# A nanobody against a JAB domain-containing protein, mutation by mutation

The target is a JAB domain-containing protein from Bacillota.

Target sequence: MGCLLDMKKYVNEELDSKIYIENNVYKRLLMIQKERVKLETGGIIIGYYDEDCRNAIITECTNPPKDSIATRKCFLRGVKGLKSLLKKKWNEKNEYYLGEWHLHPGASPQPSITDIFQMKKIEHNPKFNCQEPILLIVGEKYNNFEISLILFKNNKQYFYIESEP

Starting nanobody, numbered sequentially rather than by an antibody scheme: DVQLVESGGGLVQPGGSLRLSCAASGRDFSDFFMGWFRQAPGKEREFIGAIFGIYNGTYYALSEKGRFTISRDNSKNTLYLQMNSLRPEDTAVYYCAAVDTDLDRVTEEDFYWGQGTLVTVSS

A model of the two together, with the target as the first chain:
């Protein structure tokens, strides 16, 4: 387990829960936004919940699977290689699927209608074995890096807000 | 085929309220994912929020503002958008959209779209 002081902390008051992002993951997301790419990109979020199953720790945001489709306004995540990757992460680190991430190039990290549709399908799909999937969107506000972290649970969305340690 | 007709637009003063309706026909909409968009002059179409039919869960792109509420009446096949505390920047054509939840993945081109209803917020 990593030191919680080396992580970015996001909180939701209604659920009284937190999502942490390891600093190396956060730095990678910041670099992705700084590259000013024109197309969306994304992947899955991997990590674990703490002992109380209240707080999530994001340890990886993967590269896009090779069968992914990306446009200026849309990212359709592929599946190639993900099953073997998730099996490896579970066996080696007891880490597992937590959700989805993608980039809104040059735009707000607010979720689109298609983002919400996809997260809803994941929430209710037993193949994912994830009833509280997290959506992480990388974007910008006034040219400054910004992310949205949203947990989907019990047919509701819960926005998590960055908090000081 | 699915048809969506928006109504309830008009002129309203800043600070006022307006409720938009989207009457749906052609299929059973109880399981459809339905939502509201708007497009201001010279701007790209903007997602507002949506409701997932079989669960009645509501989802918002603008949830941090708290001014808009989406609801649905399945007995009337009608989607609603309640807009409060309206501002001049809310002036736009408002569109209703719907997609079948049986699809595994969607893009905006899979959605059925209404023709829109104009909302003008002006003193």
């Amino acid at each position: 387990m990593g030191c919680l002081l080396d992580m970015k902390k996001y909180v939701n008051e209604e659920l009284d829960s937190k999502i942490y992002i390891e600093n190396n993951v956060y730095k990678r997301l910041l670099m992705i936004q700084k590259e000013r790419v024109k197309l969306e990109t994304g992947g899955i979020i991997i990590g674990y919940y703490d002992e109380d199953c209240r707080n999530a720790i994001i340890t990886e945001c993967t590269n896009p699977p090779k069968d992914s489709i990306a446009t200026r306004k849309c990212f359709l995540r592929g599946v190639k290689g993900l099953k073997s990757l998730l099996k490896k992460k579970w066996n080696e680190k007891n880490e597992y699927y937590l959700g989805e991430w993608h980039l809104h190039p040059g735009a707000s990290p607010q979720p689109s209608i298609t983002d919400i549709f996809q997260m809803k399908k994941i929430e209710h799909n037993p193949k994912f074995n994830c009833q509280e999937p997290i959506l992480l969107i990388v974007g910008e506000k006034y040219n400054n890096f910004e992310i949205s972290l949203i947990l989907f649970k019990n047919n509701k969305q819960y926005f998590y807000i960055e908090s000081e340690p | 085929d699915v048809q969506l007709v928006e109504s309830g637009g008009g002129l309203v003063q800043p600070g006022g309220s307006l409720r938009l309706s989207c009457a749906a026909s052609g299929r059973d909409f109880s399981d459809f994912f339905m939502g509201w968009f708007r497009q201001a002059p010279g701007k790209e179409r903007e997602f507002i929020g949506a409701i997932f039919g079989i669960y009645n869960g509501t989802y918002y792109a603008l949830s941090e503002k708290g001014r808009f509420t989406i609801s649905r009446d399945n007995s009337k096949n009608t989607l609603y958008l309640q807009m409060n505390s309206l501002r001049p920047e809310d002036t736009a054509v408002y569109y209703c959209a719907a997609v079948d939840t049986d699809l595994d993945r969607v893009t905006e081109e899979d959605f059925y779209w209404g023709q829109g209803t104009l909302v003008t917020v002006s003193s």

All structures and outcomes described here are computed predictions, not measurements.

## Round 1: Tyr59 to Phe and Val106 to Thr

The binder's Tyr59 changes to Phe and its Val106 to Thr, and its predicted hold on the target becomes far looser.

In the starting design, Tyr59 in the CDR2 loop lies against the target's Ile116, Lys120, Phe152 and Asn155 through Gln157, and hydrogen-bonds to Lys120. Val106 in CDR3 rests on the target's Thr114 and Phe117. Phe removes the tyrosine hydroxyl, while Thr brings a polar group to a largely nonpolar contact. Either could be costly, but the variant cannot be placed reliably on the target and neither mutation is tested alone. The starting nanobody remains the working design.

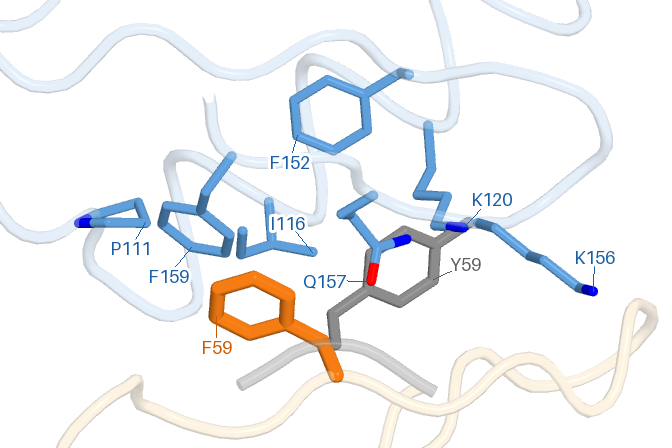
Tyr59 to Phe, with the old side chain gray, the new one orange and target residues, including Ile116, Lys120 and Phe152, blue. These views use one predicted model apiece and draw its polar contacts as dashes; the discussion ignores those that don't recur across predictions.

## Round 2: Phe52 to Gln and Thr107 to Leu

One would expect the variant with Phe52 to Gln and Thr107 to Leu to bind far more weakly than the working design.

Phe52 in CDR2 leans on the target's Lys120, while Thr107 in CDR3 only grazes the target's Cys74, Leu76 and Thr114. One site trades a ring for an amide, and the other gains nonpolar bulk. No dependable binding arrangement emerges to show which matters, and both mutations are dropped.

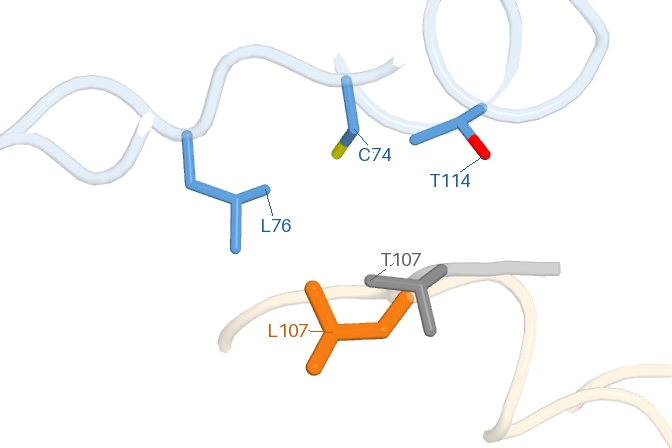
Thr107 to Leu beside the target's Cys74, Leu76 and Thr114.

## Round 3: Thr101 to Glu

The computed effect of Thr101 to Glu is strongly favorable for binding.

This CDR3 position makes a backbone hydrogen bond to the target's Lys121 both before and after. Elsewhere, the binder's Phe52 gains contact with the target's Ile116. A longer, polar side chain may suit the neighborhood of the target's Lys120 and Lys121, but no salt bridge appears here, and the contacts do not explain so large a gain. Glu101 joins the working design.

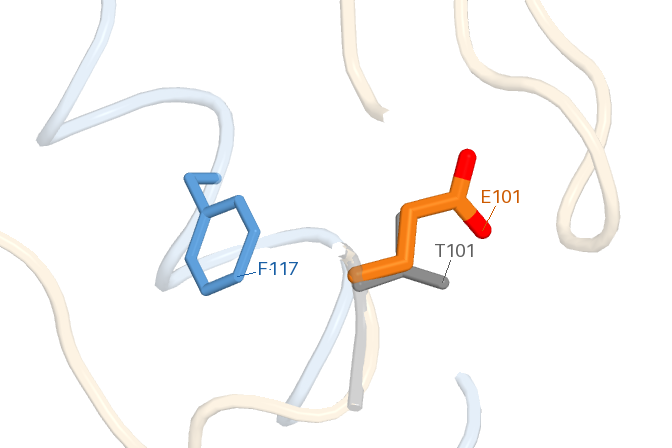
Thr101 to Glu near the target's Phe117.

## Round 4: Gly57 to Asn

According to the structural model, Gly57 to Asn sharply decreases binding.

Gly57 in CDR2 sits just within reach of the target's Lys120 and Asn155. With Asn there, the nanobody's position on the target becomes uncertain. Glycine fits tight spaces and allows unusual backbone angles, and the loop may depend on either property. Gly57 stays.

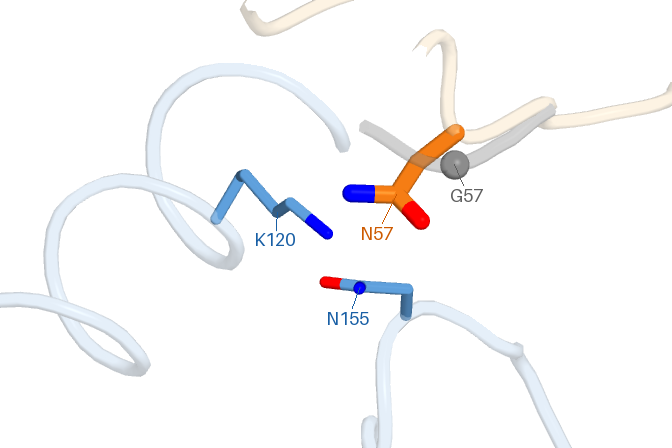
Gly57 to Asn, overlaid on the earlier design's pose, with the target's Lys120 and Asn155.

## Round 5: Gly57 to Glu

With Gly57 to Glu in place, predicted binding is weaker than for the working design.

Where glycine hardly touched, Glu57 forms a salt bridge with the target's Lys120 and both contacts and hydrogen-bonds to its Asn155. However, the binder's Tyr59 loses its hydrogen bond to Lys120 and its contacts with the target's Phe152 and Lys156, while picking up Phe159. A side chain at position 57 seems to disturb its neighbors, costing more than the new bonds return. The mutation is discarded.

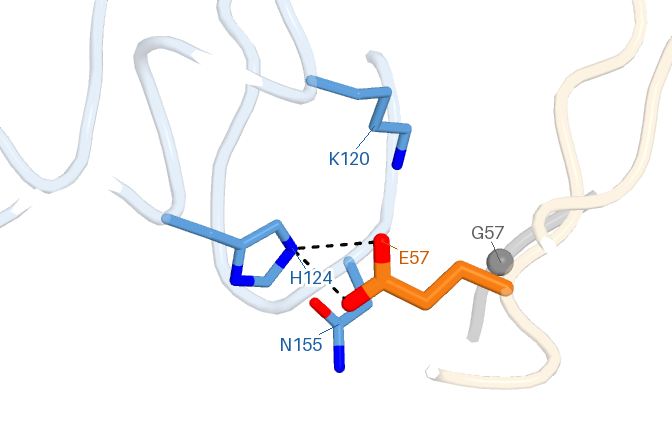
Gly57 to Glu among the target's Lys120, His124 and Asn155.

## Round 6: Phe32 to Leu and Asp102 to Ser

Upon mutating Phe32 to Leu and Asp102 to Ser, the complex is predicted to form more readily.

Position 32 in CDR1 has no lasting target contact as either residue, and position 102 in CDR3 only brushes the target's Lys121 in both forms. The binder's Tyr55 does gain contact with Lys121. The benefit may be indirect, perhaps through loop shape, and cannot be assigned to either mutation. Both are carried forward.

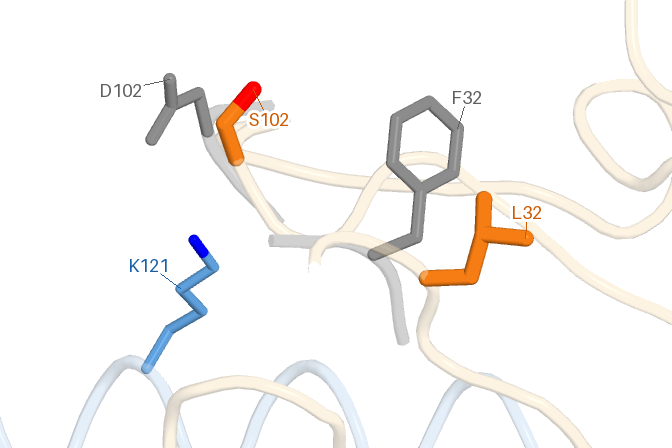
Asp102 to Ser and Phe32 to Leu, shown with the target's Lys121.

## Round 7: Tyr59 to Thr and Asp104 to Tyr

Changing Tyr59 to Thr and Asp104 to Tyr greatly loosens the binder's modelled grip.

Tyr59 still spans its broad patch, hydrogen-bonding to the target's Lys120 and to the backbone of its Asn155. Thr is probably too short to cover that surface. Asp104 in CDR3 merely skirts the target's Phe117, Gln118 and Lys121, where a large ring might also fit poorly. The variant yields no trustworthy complex, so the cause stays open, and neither mutation is kept.

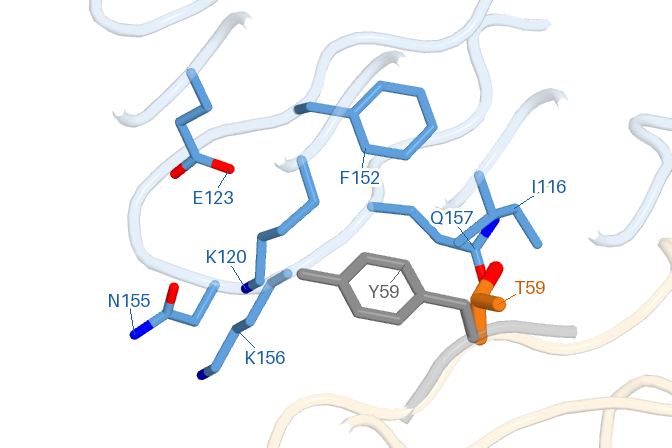
Tyr59 to Thr, overlaid on the earlier design's pose, with target residues including Ile116, Lys120, Phe152 and Asn155.

## Round 8: Gly35 to Leu

The Gly35 to Leu variant is expected to bind much more weakly than the working design.

Gly35 in CDR1 scarcely reaches the target's Ile113, whereas Leu presses against it. The binder also gains a contact from Leu62 to the target's Gln110 and a backbone hydrogen bond from Val106 to the target's Thr114. In exchange, its Ala50 loses the target's Ile113, and its Phe47 loses the target's Ser112 and Ile116. Leu probably fills space that Ile113 needs to settle into the binder. The working design keeps glycine.

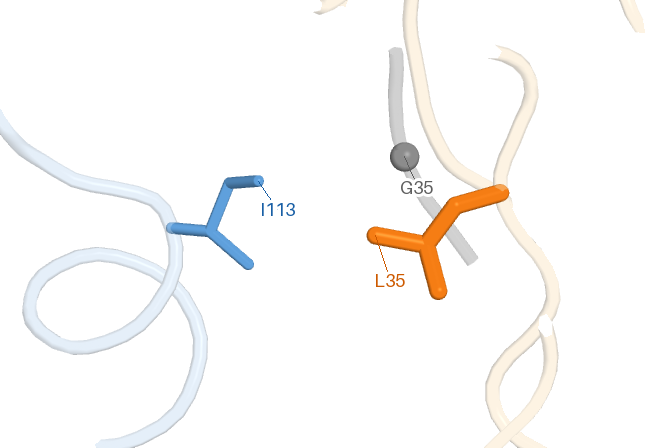
Gly35 to Leu next to the target's Ile113.

## Round 9: Gly35 to Ile

For Gly35 to Ile, the predicted effect is strongly unfavorable.

Ile35 also reaches the target's Ile113, and again the binder's Ala50 loses that residue while its Phe47 parts from the target's Ser112. Two differently branched side chains do similar damage, which suggests that bulk itself is the problem. This mutation is dropped too.

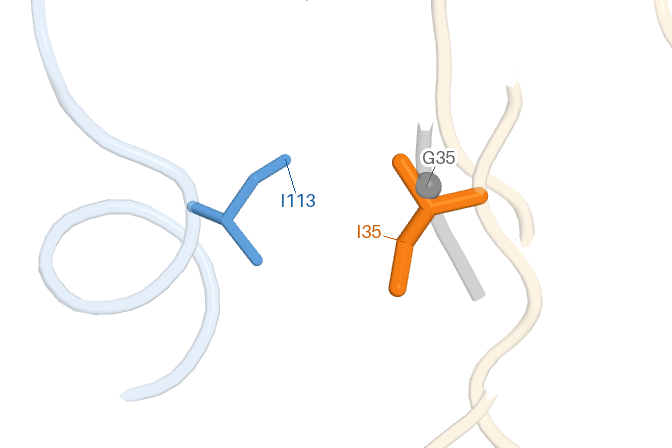
Gly35 to Ile next to the target's Ile113.

## Round 10: Phe111 to His

The structural model indicates that Phe111 to His greatly reduces binding.

The binder's Phe111, in CDR3, is another partner of the target's Ile113. Histidine keeps a ring but is smaller and more polar, likely a poor match for a hydrocarbon side chain. This remains an inference, since the variant has no well-defined placement on the target. Phe111 is retained.

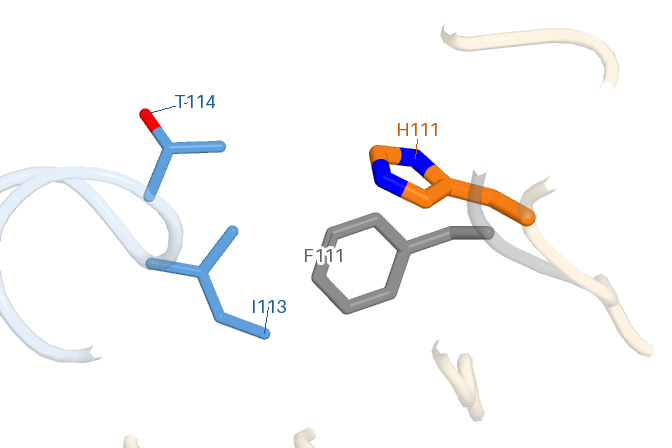
Phe111 to His, overlaid on the earlier design's pose, with the target's Ile113 and Thr114.

## Round 11: Arg105 to Asp

With Arg105 to Asp in place, computed binding is about the same as for the working design.

Arg105 in CDR3 lies on the target's Leu76 and hydrogen-bonds to the backbone of its Arg77. The shorter Asp makes only glancing contact with the target's Leu76 and Phe117. Losing those interactions and reversing the charge changes little, so this contact appears to be peripheral. With nothing gained, Arg105 stays.

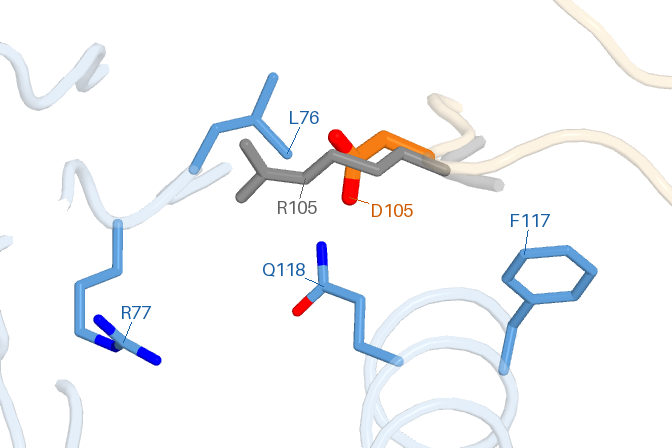
Arg105 to Asp with the target's Leu76, Arg77, Phe117 and Gln118.

## Round 12: Asn56 to Tyr

After mutation of Asn56 to Tyr, the complex is expected to form about as readily as before.

Both residues at this CDR2 position make a backbone hydrogen bond to the target's Lys120. Such a bond can survive a change of side chain, and the ring adds no steady contact. The working design is unchanged.

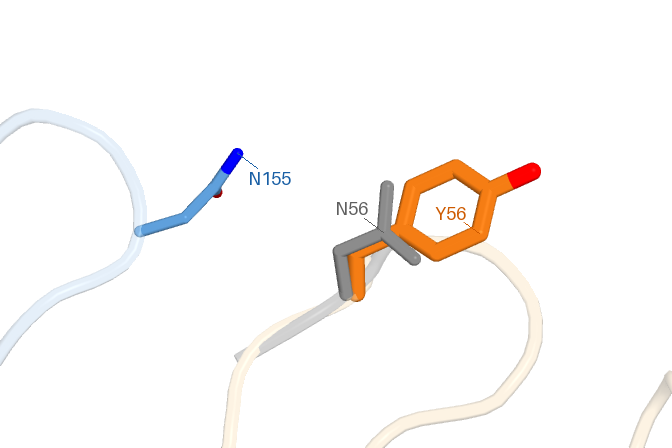
Asn56 to Tyr near the target's Asn155.

## Round 13: Leu103 to Tyr

Changing Leu103 to Tyr leaves the predicted hold neither noticeably tighter nor looser.

This CDR3 residue keeps its backbone hydrogen bond to the target's Lys121, and Tyr contributes no new packing. As at position 56, the side chain seems to matter little. Leu103 remains.

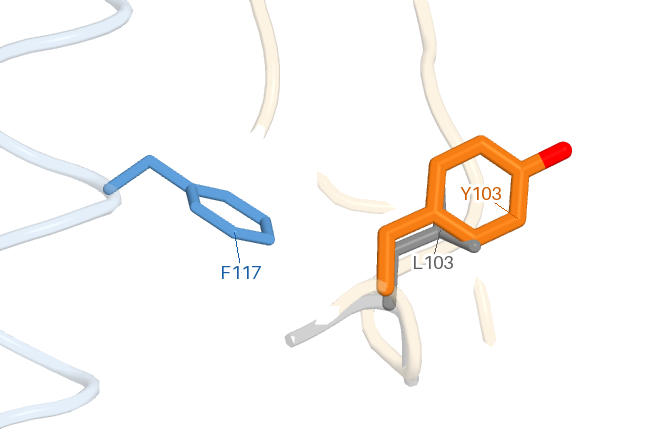
Leu103 to Tyr near the target's Phe117.

## Round 14: Glu101 to Phe

One would expect Glu101 to Phe to bind far less tightly than the working design.

Phe101 preserves the backbone hydrogen bond to the target's Lys121 and adds packing against its Phe117, Lys120 and Lys121. The binder's Phe33 and Tyr55 gain the target's Ile116 and Asn155, respectively. Yet the binder's Phe52 loses the target's Ile116 and Phe117, and Tyr55 loses the target's Lys120. The new ring may compete with CDR2 for the same surface, and it removes a polar group near two lysines. Glu101 is kept.

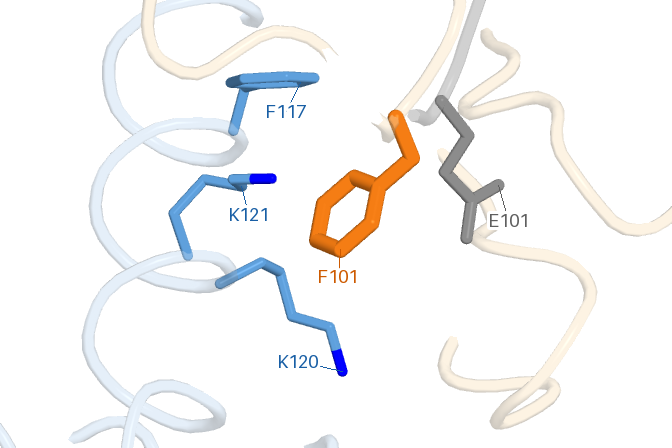
Glu101 to Phe with the target's Phe117, Lys120 and Lys121.

## Round 15: Phe52 to Asp

The modelled effect of Phe52 to Asp is favorable for binding.

Phe52 touches the target's Ile116, Phe117 and Lys120, while Asp keeps only Lys120. That lysine now also meets the binder's Phe33 and forms a salt bridge with the binder's Glu101. Meanwhile, the binder's Phe47 loses the target's Ser112, and its Tyr55 loses the target's Lys120 and Lys121.

A small acidic residue plausibly lets Lys120 settle into negatively charged surroundings, outweighing the lost packing. The Gln tried in round 2 lacks that charge, though it also came with a second mutation and without Glu101. Asp52 enters the working design.

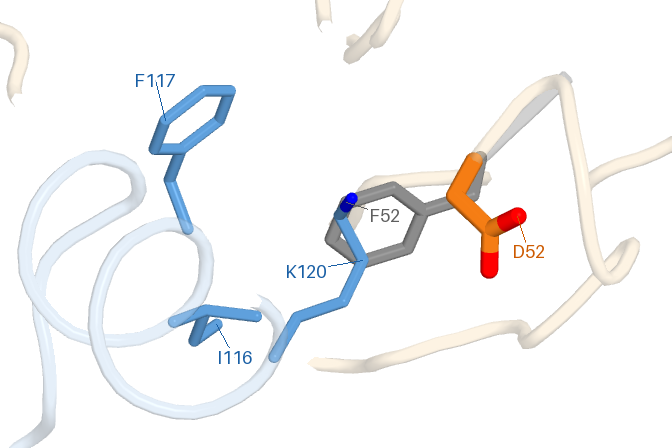
Phe52 to Asp with the target's Ile116, Phe117 and Lys120.

## Round 16: Val106 to Met

According to the model, Val106 to Met decreases binding.

Met keeps valine's contacts with the target's Thr114 and Phe117 and extends to its Ile113, so the contacts alone do not explain the decline. A long, flexible side chain may fit less well here than a compact one. Val106 stays.

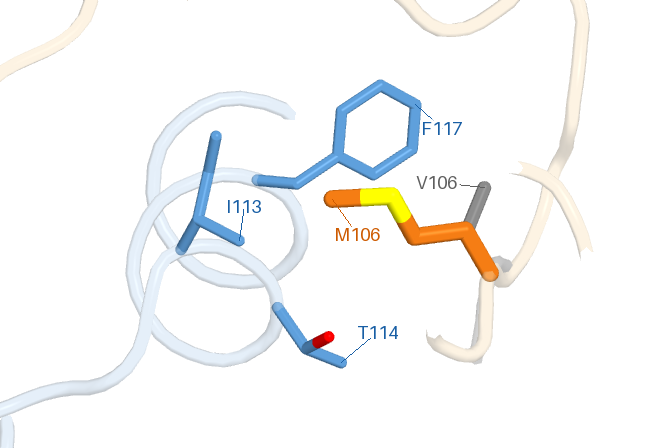
Val106 to Met with the target's Ile113, Thr114 and Phe117.

## Round 17: Tyr55 to Ser and Glu101 to Gln

With Tyr55 to Ser and Glu101 to Gln in place, predicted binding roughly matches that of the working design.

In CDR2, Ser55 keeps tyrosine's contact with the target's Asn155 but not with its His124. Gln101 gives up the packing and salt bridge with the target's Lys120, touches its Phe117 and retains the backbone bond to its Lys121. The charge at position 101 may therefore be dispensable, although the two mutations could offset each other. Neither is adopted.

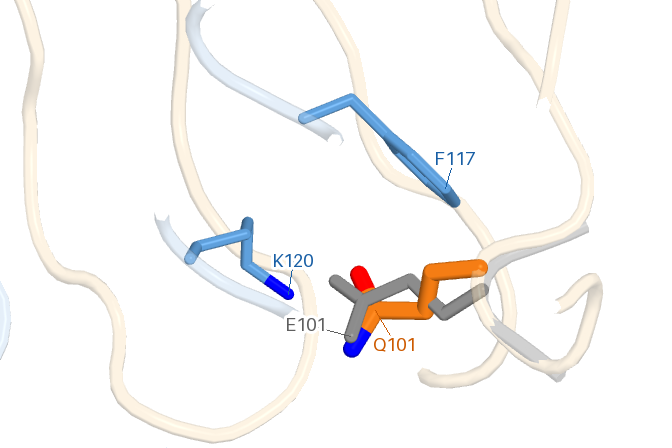
Glu101 to Gln with the target's Phe117 and Lys120.

## The resulting design

The best design in the series carries Phe32 to Leu, Phe52 to Asp, Thr101 to Glu and Asp102 to Ser. It is predicted to bind far better than the starting nanobody, and its interface is modelled with confidence.

Final sequence: DVQLVESGGGLVQPGGSLRLSCAASGRDFSDLFMGWFRQAPGKEREFIGAIDGIYNGTYYALSEKGRFTISRDNSKNTLYLQMNSLRPEDTAVYYCAAVDESLDRVTEEDFYWGQGTLVTVSS

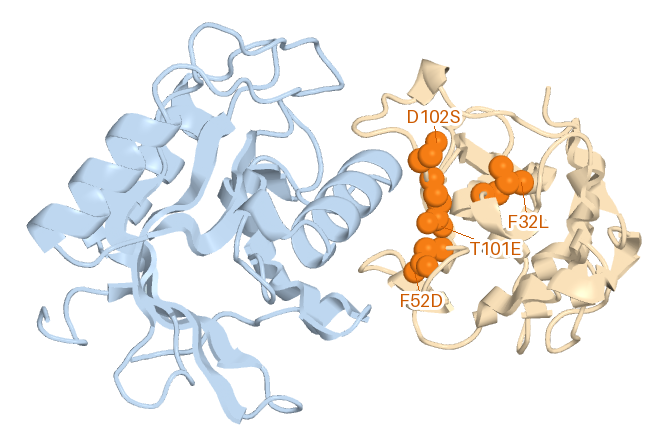
The whole final complex, with the target pale blue, the binder pale orange and side chains that differ from the start as orange spheres.

## What this target wants from a binder

The predictions favor a nonpolar pocket for the target's helical Ile113, lined by the binder's Phe33, Phe37, Phe47, Ala50 and Phe111, with Gly35 leaving room. The target's nearby Phe117 is covered by the binder's Phe33 and by compact valines at positions 99 and 106.

Around the target's Lys120 and Lys121, they favor polar partners: a small acidic residue at binder position 52, and Glu, or possibly Gln, at 101. The binder's Tyr59 reaches from the target's Ile116 to its strand residues Phe152, Lys156 and Gln157, supported by a backbone hydrogen bond from the binder's Tyr60. Leu32 and Ser102 in the binder are favored as a pair, while its positions 56, 103 and 105 tolerate the substitutions tried.

In the binder, the predictions argue against enlarging Gly35 or Gly57, and against Phe at 101, Met at 106 or His at 111. Replacing Tyr59 also looks risky, though it is only tested alongside other mutations. Added contacts tend not to improve predicted binding when they displace the packing around them.